# Minibinder mutations at a strand edge of a response regulator

The site on this response regulator transcription factor from Actinomycetota combines a β-strand, whose backbone needs hydrogen-bond partners, with helices rich in leucine and isoleucine and a rim of charged residues. A binder must pair with the backbone and cover the nonpolar surface without stranding polar groups away from water. All structures and effects described here come from prediction, and no binding has been measured.

Target sequence: GRRGDLRSHAPGLPGEELVRLIRERDQDTPIIVISARTAASDKVDLLKLGADDYLAKPFDLDELLARIEVQLRHHGRSSAIATSNDGVLRFRDWTLDPQARVFCAAGAQLALTRIEFNIMEILMRHPKRVFTKQELFEQAWGEPYAADDNTVNVHVSNIRSKLKASGTDGYLKTVWGMGFKLVE

Starting 64-residue minibinder: SAEEEARRLYRIVAPKAREVARAQGLPDVTVNVFVGPPPDPRDPGPAFIIRLTPRVPASEARRR

The predicted pose of the binder on its target:
Amino acid sequence: GRRGDLRSHAPGLPGEELVRLIRERDQDTPIIVISARTAASDKVDLLKLGADDYLAKPFDLDELLARIEVQLRHHGRSSAIATSNDGVLRFRDWTLDPQARVFCAAGAQLALTRIEFNIMEILMRHPKRVFTKQELFEQAWGEPYAADDNTVNVHVSNIRSKLKASGTDGYLKTVWGMGFKLVE
Amino acid sequence: SAEEEARRLYRIVAPKAREVARAQGLPDVTVNVFVGPPPDPRDPGPAFIIRLTPRVPASEARRR
């Protein structure tokens, strides 16, 4: 039978479940999580569920505002794409429309989070290039890379998991010691 | 309370988010601050989730 949460008669909504609920209806809108404490596993779990960024309390207000600016700049760039040369990108059985923010694998649309979409766009714009974790992080988040951050690996793992149903997860390869690339 | 802390966070974030959005040519942004329980029961405080929704009413934009 069901077991109630110790905190409420309705299951408590930990930050993880709230992010999941938001993402069931909204893959695109920036989400920043702020928590009083975090283990590394808590950060990974929230990012895996689709949070775009994470900030520990107590936080520096300037840092929070900088993260908001980055998130809005990247989202605003997508909104301003009508002024750029961003046509539909194609790679083997993938298509990516930067303007509509739609990604399809083998004819089926996949629900990618904003960051997952950004990563795919970066890779598909330069399909022959090996991207380091630092390069992907900095380009997809617009923030300086933290050397011990496992964030890119988690997002790439999520992308691969979503690609399995189409059989195209093998198009994205980890190049040991260097980073990630697309495979022709 | 957690609700009071969330309202204070909203008061800090919302005006700045609108300022940033305006500076970048976005029409507006809706800020939501949600309160969730901590992800670890040993964590002393609630988690806050900030959602930043740039608003572009398609019908209003086309009319202008």
């Amino acid at each position: 039978g069901r077991r109630g949460d110790l905190r409420s008669h309705a299951p408590g909504l930990p930050g993880e479940e709230l992010v999941r609920l938001i993402r069931e209806r909204d893959q695109d809108t920036p989400i920043i999580v702020i928590s009083a404490r975090t283990a590394a596993s808590d950060k990974v779990d929230l990012l895996k569920l689709g949070a775009d960024d994470y900030l520990a309390k107590p936080f520096d207000l300037d840092e929070l505002l900088a993260r908001i600016e980055v998130q809005l700049r990247h989202h605003g760039r997508s909104s301003a794409i009508a002024t750029s040369n961003d046509g539909v990108l194609r790679f083997r059985d993938w298509t990516l429309d930067p303007q509509a923010r739609v990604f399809c694998a083998a004819g089926a649309q996949l629900a990618l989070t904003r960051i997952e979409f950004n990563i795919m766009e970066i890779l598909m714009r330069h399909p022959k290039r090996v991207f380091t974790k630092q390069e992907l992080f900095e380009q997809a988040w617009g923030e300086p890379y933290a050397a011990d951050d496992n964030t890119v690996n988690v997002h790439v793992s999520n992308i691969r998991s979503k690609l399995k149903a189409s059989g195209t997860d093998g198009y994205l390869k980890t190049v040991w010691g260097m980073g990630f690339k697309l495979v022709e | 309370s957690a609700e009071e802390e969330a309202r204070r966070l909203y008061r800090i974030v919302a005006p700045k988010a609108r300022e940033v959005a305006r500076a970048q040519g976005l029409p507006d942004v809706t800020v939501n601050v949600f309160v969730g329980p901590p992800p670890d029961p040993r964590d002393p405080g609630p988690a806050f989730i900030i959602r930043l929704t740039p608003r572009v009413p398609a019908s209003e934009a086309r009319r202008r």

The binder's second strand pairs with the target through backbone hydrogen bonds from Phe48, Ile50 and Leu52 to target Ile34, Ile32 and Pro30, respectively. Its first helix lies along target Leu61, Leu65, Ile68 and Leu72. Every mutation is in the binder, and each mutant is built on and compared with the current lead, initially this design.

## The paired strand and its neighbours

The Glu19Arg/Ala47Glu mutant is a better predicted binder and becomes the current lead. Ala47 only grazes target Ile34 and Ser35, whereas Glu47 hydrogen-bonds to target Ser35 and the Gly15 backbone and forms a salt bridge with target Arg37. These bonds probably outweigh its proximity to the negative target Glu16. Helix position 19 makes no lasting contact with either side chain, although its contribution is not isolated.

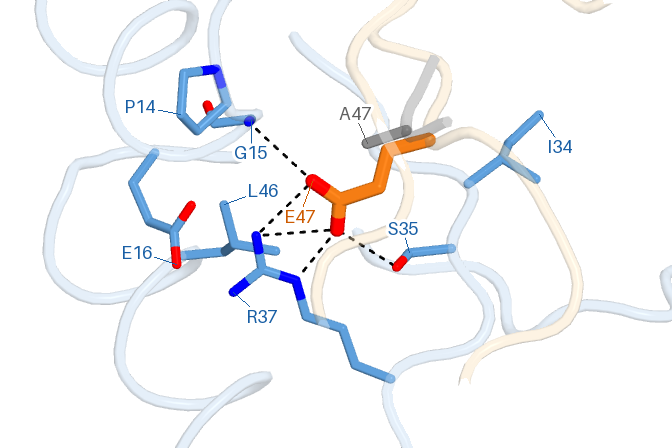
Ala47Glu near target Gly15, Glu16, Ser35 and Arg37, with the old side chain gray, the new one orange and target residues blue. Only one of the repeated predictions is pictured each time, with dashes for its possible hydrogen bonds; the text counts only contacts that most of the models share.

With Asn32Glu, Arg51Ile and Pro54Arg, computed binding goes down. On the first strand, Glu32 only brushes target Arg7. On the second, Ile51 keeps target Thr29 and adds Ile22, but Arg54 gives up the proline's contact with target His75 and sits near target Arg114. That repulsion may contribute to the decline.

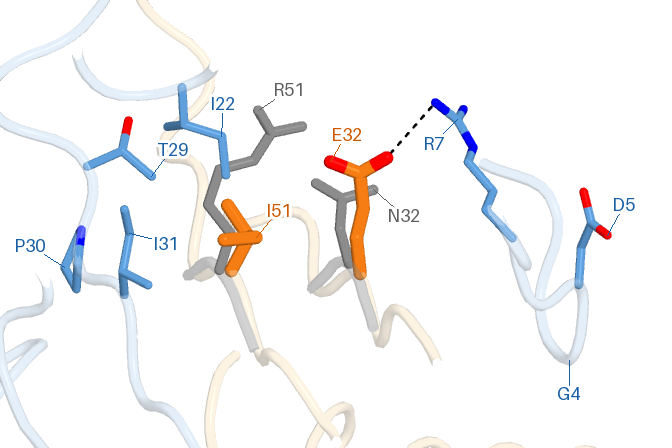
Arg51Ile and Asn32Glu with target Arg7, Ile22 and Thr29.

Combining Thr30Asn, Val33Tyr and Ile50Phe is predicted to be deleterious. First-strand positions 30 and 33 have no persistent contact before or after. Phe50 retains the backbone bond and the contact with target Ile34 but loses target Leu64, and the binder moves. A rigid ring may fit poorly in the space that isoleucine fills.

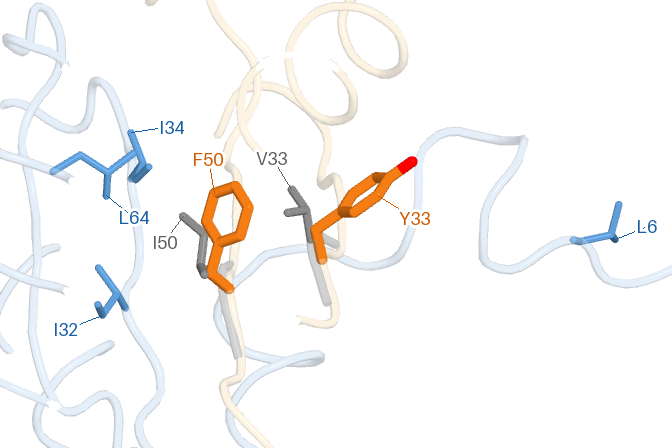
Ile50Phe and Val33Tyr with target Ile32, Ile34 and Leu64.

## The helix face and the strand core

Computed binding falls sharply for the helix mutant Glu3Leu/Ala17Leu. Position 3 remains peripheral, trading a marginal contact with target Pro11 for one with Ser8. Leu17 presses against target Ile68 and Leu72, which alanine only skims, while binder Val20 loses target Leu72 and binder Gln24 loses target Arg73. The larger side chain may disturb how the helix sits.

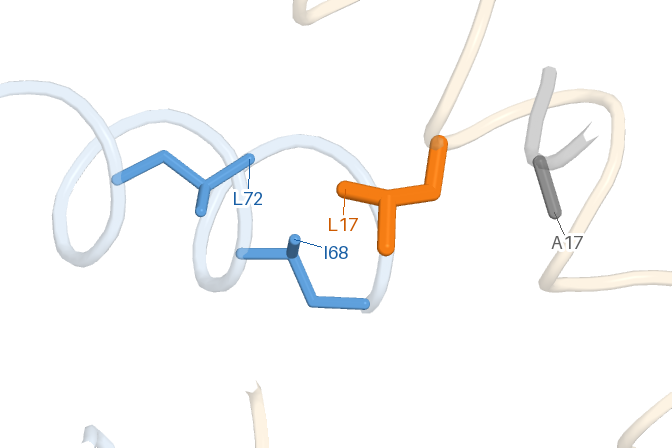
Ala17Leu beside target Ile68 and Leu72.

The Phe48Val/Ile50Asn/Arg51Glu mutant is a far poorer predicted binder. No reliable placement on the target emerges, so its contacts cannot be described. The mutations shrink the side chain that covers target Ile34, put a polar amide where isoleucine meets target Ile34 and Leu64, and reverse the charge beside target Thr29. Loss of nonpolar surface along the paired strand is a plausible cause.

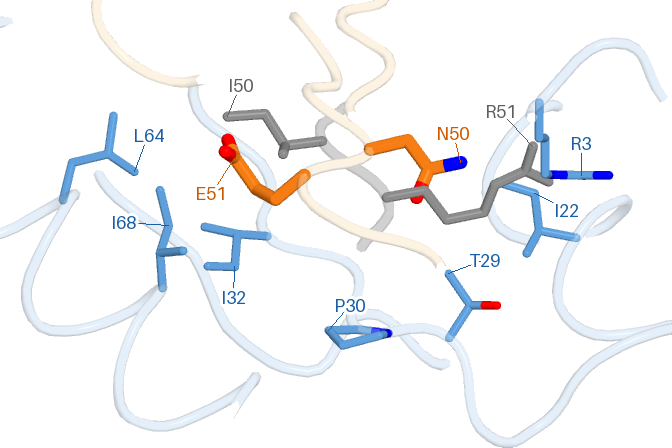
The Ile50Asn and Arg51Glu positions with target Thr29, Ile32 and Leu64.

Ile12Lys, Phe48Tyr and Arg51Gln together are predicted to be neutral, and the current lead stands. In the helix, Lys12 still lies against target Leu61, presumably using its hydrocarbon stem, though binder Val13 loses target Ile68. Tyr48 preserves the backbone bond and packing with target Ile34 and also reaches target Lys57. Gln51 hydrogen-bonds to target Thr29. The strand appears to tolerate these substitutions.

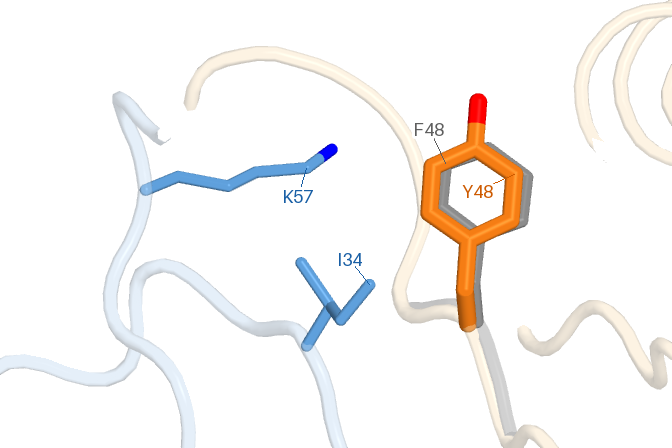
Phe48Tyr with target Ile34 and Lys57.

## The helix, its following loop and the adjoining strands

Computed binding goes up with Tyr10His, Lys16Phe, Leu26Tyr and Thr53Gln, and all four pass into the current lead. Where Lys16 meets only target Leu65, Phe16 extends across Leu65, Ile68 and Glu69, a largely nonpolar patch suited to a ring. Loop residue 26 moves from target Gly76 to His75, Gln53 makes fuller contact with target Thr29, and helix position 10 stays outside the interface. The gain cannot be assigned to any one mutation.

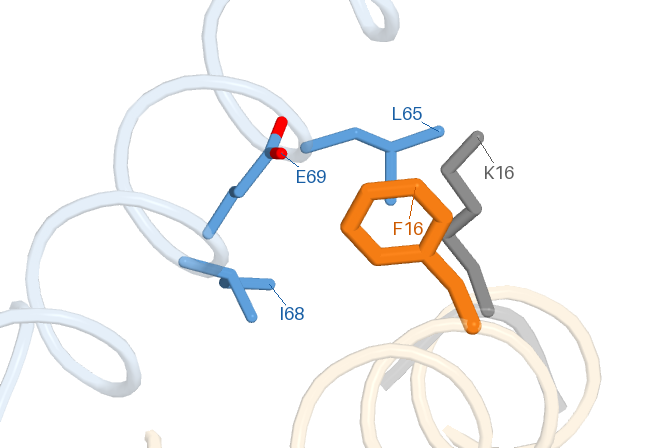
Lys16Phe against target Leu65, Ile68 and Glu69.

The helix mutant Ala14Glu/Gln24Glu leaves computed binding about the same and is not retained. Position 14 has no lasting contact in either form. Glu24 rests against target Arg73 as glutamine does, with no salt bridge in this model, and binder Ile50 loses target Ile34.

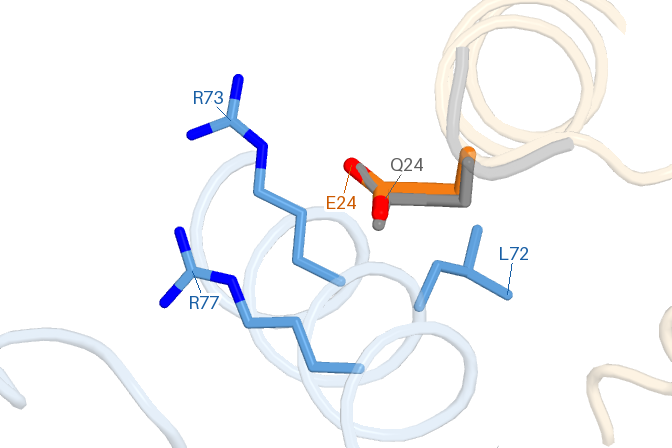
Gln24Glu near target Leu72, Arg73 and Arg77.

Leu9Phe, Ala17Leu, Tyr26Trp and Gln53Glu yield a much poorer predicted binder. Trp26 leaves target His75 for Ile68, Glu69 and Leu72, while binder Phe16 loses target Ile68 and Glu69 as the binder repositions. Helix residue 9 switches from target Phe59 to Ile34, Leu17 only grazes target Ile68, and Glu53 loosens its hold on target Thr29. Tryptophan may compete with the helix for the same surface. Leu17 is also suspect, since both mutants carrying it fare badly.

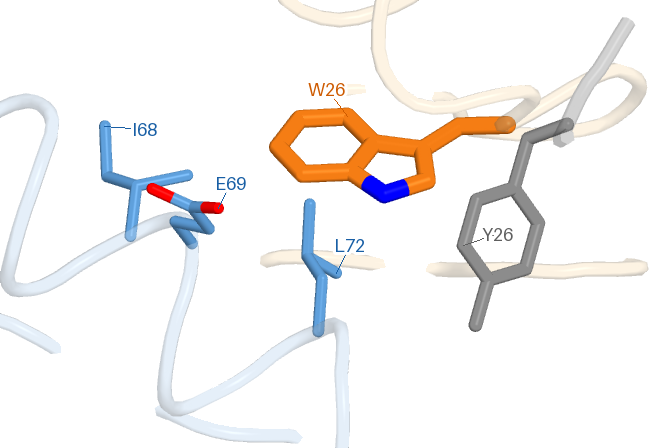
Tyr26Trp with target Ile68, Glu69 and Leu72, with the old binder superimposed on the new pose.

The combination of Leu9Met, Phe34Met, Pro46Tyr and Ile50Met is predicted to be neutral and is set aside. Met9 exchanges target Phe59 for Ile34, first-strand Met34 keeps target Leu18 and Ile22 but loses Leu6, and loop residue Tyr46 preserves the backbone bond to target Lys57. Met50 maintains strand pairing and contact with target Leu64, replacing Ile34 with Ile68. A flexible nonpolar chain seems able to stand in for isoleucine here.

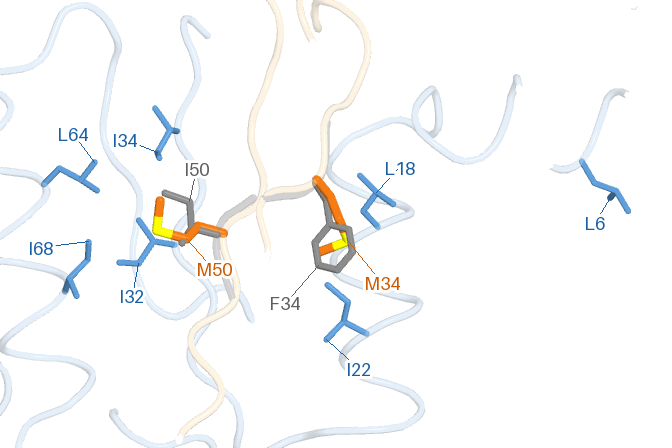
Ile50Met and Phe34Met with target Leu18, Ile22, Leu64 and Ile68.

## The loop between the strands and the interface rim

Gln24Glu, Gly36Ala and Pro37Tyr are jointly predicted to be beneficial, making this mutant the current lead. Glu24 now forms a salt bridge with target Arg73. At the end of the first strand, Ala36 meets target Pro14, whereas glycine only skims Leu13 and Leu18. Tyr37 keeps target Gly12 and replaces proline's packing against Leu13 and Pro14 with a backbone hydrogen bond to Leu13, plausibly because it has the amide hydrogen that proline lacks. Since Glu24 also occurs in a neutral mutant, positions 36 and 37 are the likelier source of the gain.

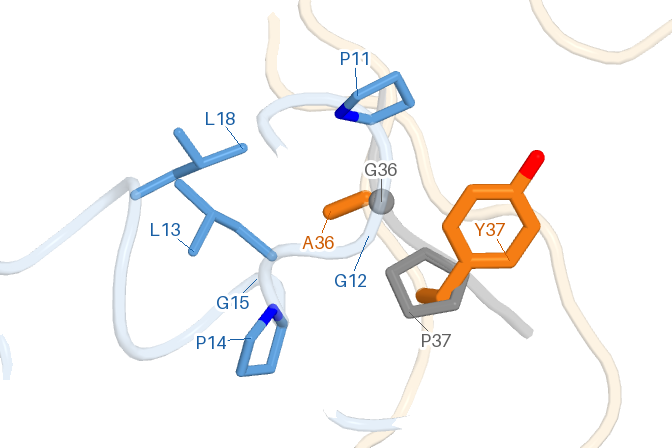
Pro37Tyr and Gly36Ala with target Gly12, Leu13, Pro14 and Leu18.

Glu24Tyr with Glu47Ile gives a poorer predicted binder. Tyr24 still touches target Arg73 but cannot form the salt bridge. Ile47 remains against target Ser35, without the hydrogen bonds to Ser35 and Gly15 or the salt bridge to Arg37, and binder Ala36 and Pro39 lose target Pro14. The result supports a role for the carboxylate at 47, although both acids are removed together.

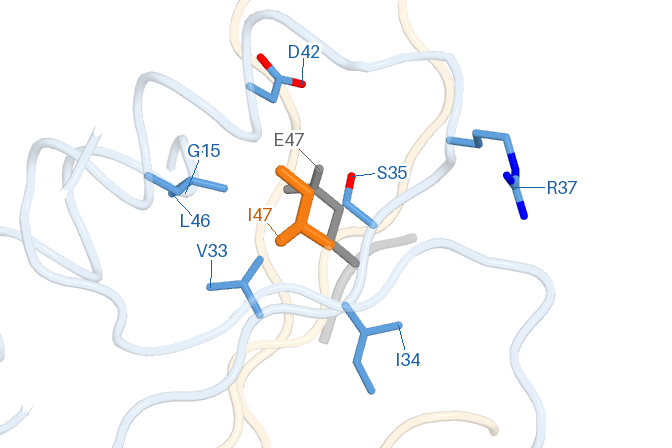
Glu47Ile with target Gly15, Ser35 and Arg37.

Computed binding is essentially unchanged by Glu3Asp and Phe16Leu, so the current lead is kept. Position 3 stays clear of the target. Leu16 touches target Leu65 but no longer Ile68 or Glu69, which suggests that the ring's wider coverage is dispensable in this background.

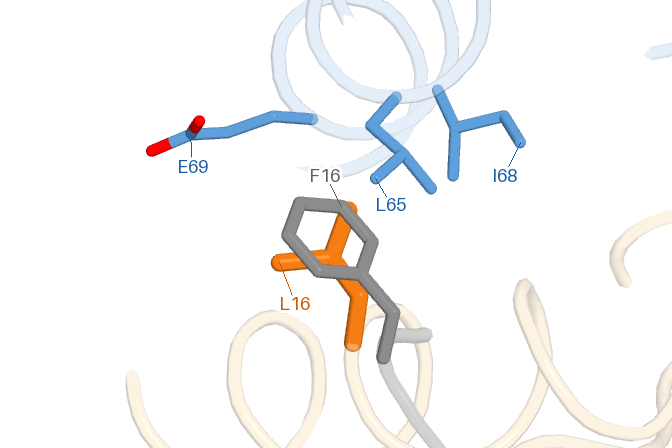
Phe16Leu with target Leu65, Ile68 and Glu69.

The Ala21Lys/Ala36Asn/Ile49Phe/Arg51Met mutant lowers computed binding. Lys21, in the helix, makes fuller contact with target Leu72, and Asn36 leaves target Pro14 for Leu18. Phe49 adds target Gly15 to Leu18, Val19 and Val33, while Met51 adds target Ile22 and Ile31 to Thr29. However, the binder shifts and its Tyr37 loses the backbone bond to target Leu13. Extra bulk at 36 or 49 may displace the loop.

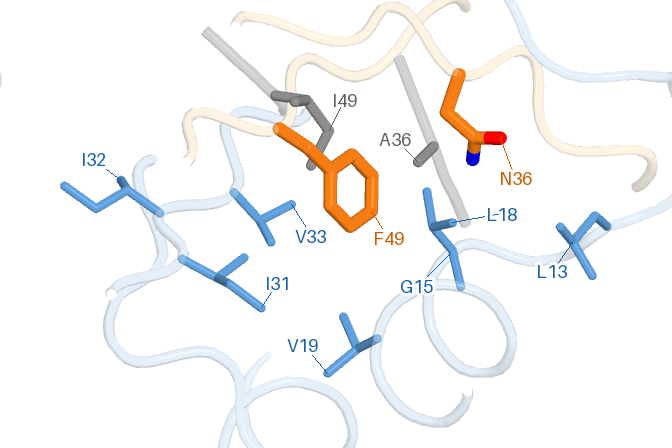
Ile49Phe and Ala36Asn with target Leu13, Gly15, Leu18, Val19 and Val33.

Asp28Gly, Tyr37Pro and Gln53Pro are predicted to be deleterious as a set. Loop position 28 has no stable contact either way, and Pro53 still meets target Thr29. Pro37 lies against target Gly12 and Leu13 without the backbone bond, and binder Glu47 loses its bond to target Gly15. This fits the inference that position 37 benefits from a free backbone amide.

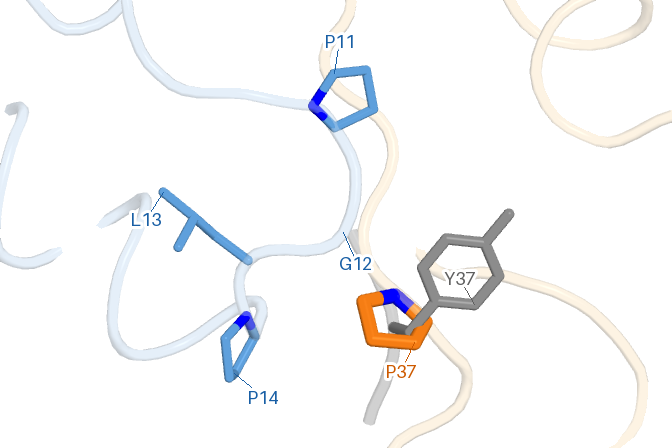
Tyr37Pro with target Gly12, Leu13 and Pro14.

## Side chains facing the target's helices

With Ala36Arg, Asp43Ser and Ile50His, computed binding drops steeply. Arg36 spreads from target Pro14 onto Leu13, Gly15 and Leu18 and bonds to the Leu13 backbone, but the binder shifts and its Tyr37 and Glu47 lose their bonds to the target backbone. His50 stays paired with target Ile32 while exchanging Leu64 for Ile34. Crowding at 36 and a polar ring at 50 probably outweigh any benefit from loop residue Ser43, which removes a negative charge near target Asp42.

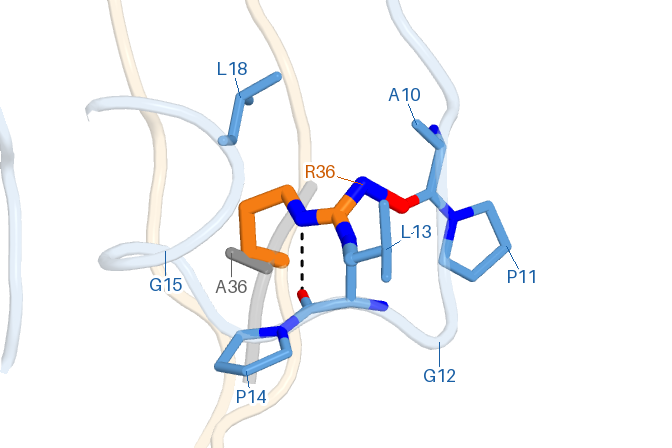
Ala36Arg with target Leu13, Pro14, Gly15 and Leu18.

The helix mutant Leu9Tyr/Ile12Val/Phe16His/Glu24Ile is a comparable predicted binder and does not replace the current lead. Tyr9 turns marginal contacts into packing against target Ile34, Phe59 and Leu61, and Val12 moves from target Leu61 to Leu65. His16 keeps target Leu65 and Ile68, loses Glu69 and bonds to the Leu65 backbone. Ile24 touches target Leu72 and Arg73 without a salt bridge. The binder resettles, losing the bond from its Glu47 to target Gly15, and gains and losses appear to cancel.

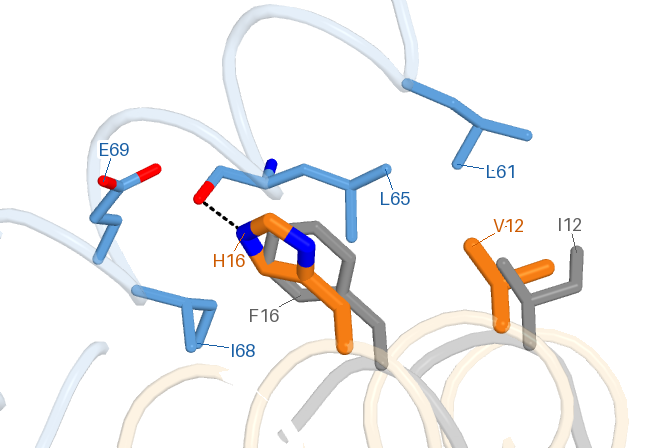
Phe16His and Ile12Val with target Leu61, Leu65, Ile68 and Glu69.

Val29Phe, Phe34Met and Leu52Thr are predicted to be strongly deleterious. First-strand Phe29 makes firmer contact with target Leu72, and Met34, also present in a neutral mutant, keeps target Ile22. Thr52 loses the backbone bond to target Pro30 and only skims Pro30, Ile68 and Leu72, all of which leucine covers. The shorter, polar side chain probably leaves this end of the strand poorly anchored.

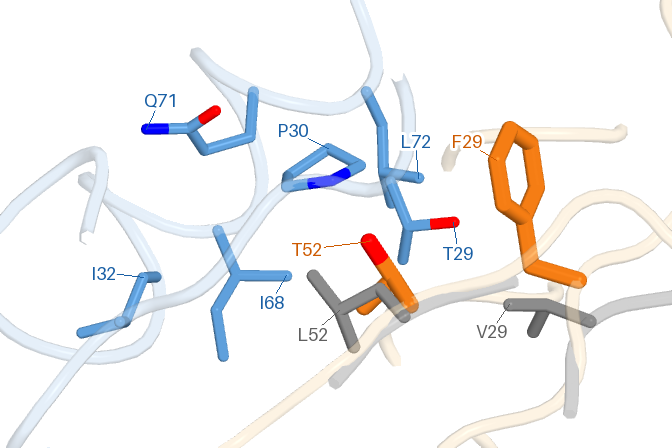
Leu52Thr and Val29Phe with target Pro30, Ile68 and Leu72.

## What the target asks of a binder

The best design is the lead established by Gln24Glu/Gly36Ala/Pro37Tyr, which also carries Tyr10His, Lys16Phe, Glu19Arg, Leu26Tyr, Ala47Glu and Thr53Gln. It is a far better predicted binder than the starting design, with a confidently modelled interface.

Final sequence: SAEEEARRLHRIVAPFARRVARAEGYPDVTVNVFVAYPPDPRDPGPEFIIRLQPRVPASEARRR

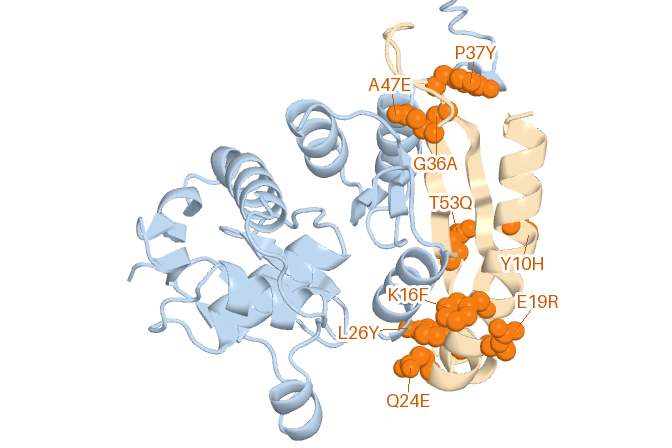
The final complex, with the target pale blue, the binder pale orange and side chains that differ from the start as orange spheres.

The predictions favor a binder strand paired with target Pro30, Ile32 and Ile34 and backed by nonpolar side chains: phenylalanine or tyrosine at 48, isoleucine at 49, isoleucine or methionine at 50 to reach target Leu64, and leucine at 52 against target Ile68 and Leu72. They also favor glutamate at 47 beside target Ser35 and Arg37, a small residue at 36, and a residue at 37 whose backbone can bond to target Leu13, as tyrosine's does. The binder helix covers target Leu61 through Arg73 with more latitude at 12, 16 and 24.

The predictions argue against rings or polar groups at 50, threonine at 52, proline at 37 and added bulk at 17 or 36, although each is tested only alongside other mutations. Added contacts often accompany poorer predicted binding when they come at the cost of existing packing or backbone hydrogen bonds.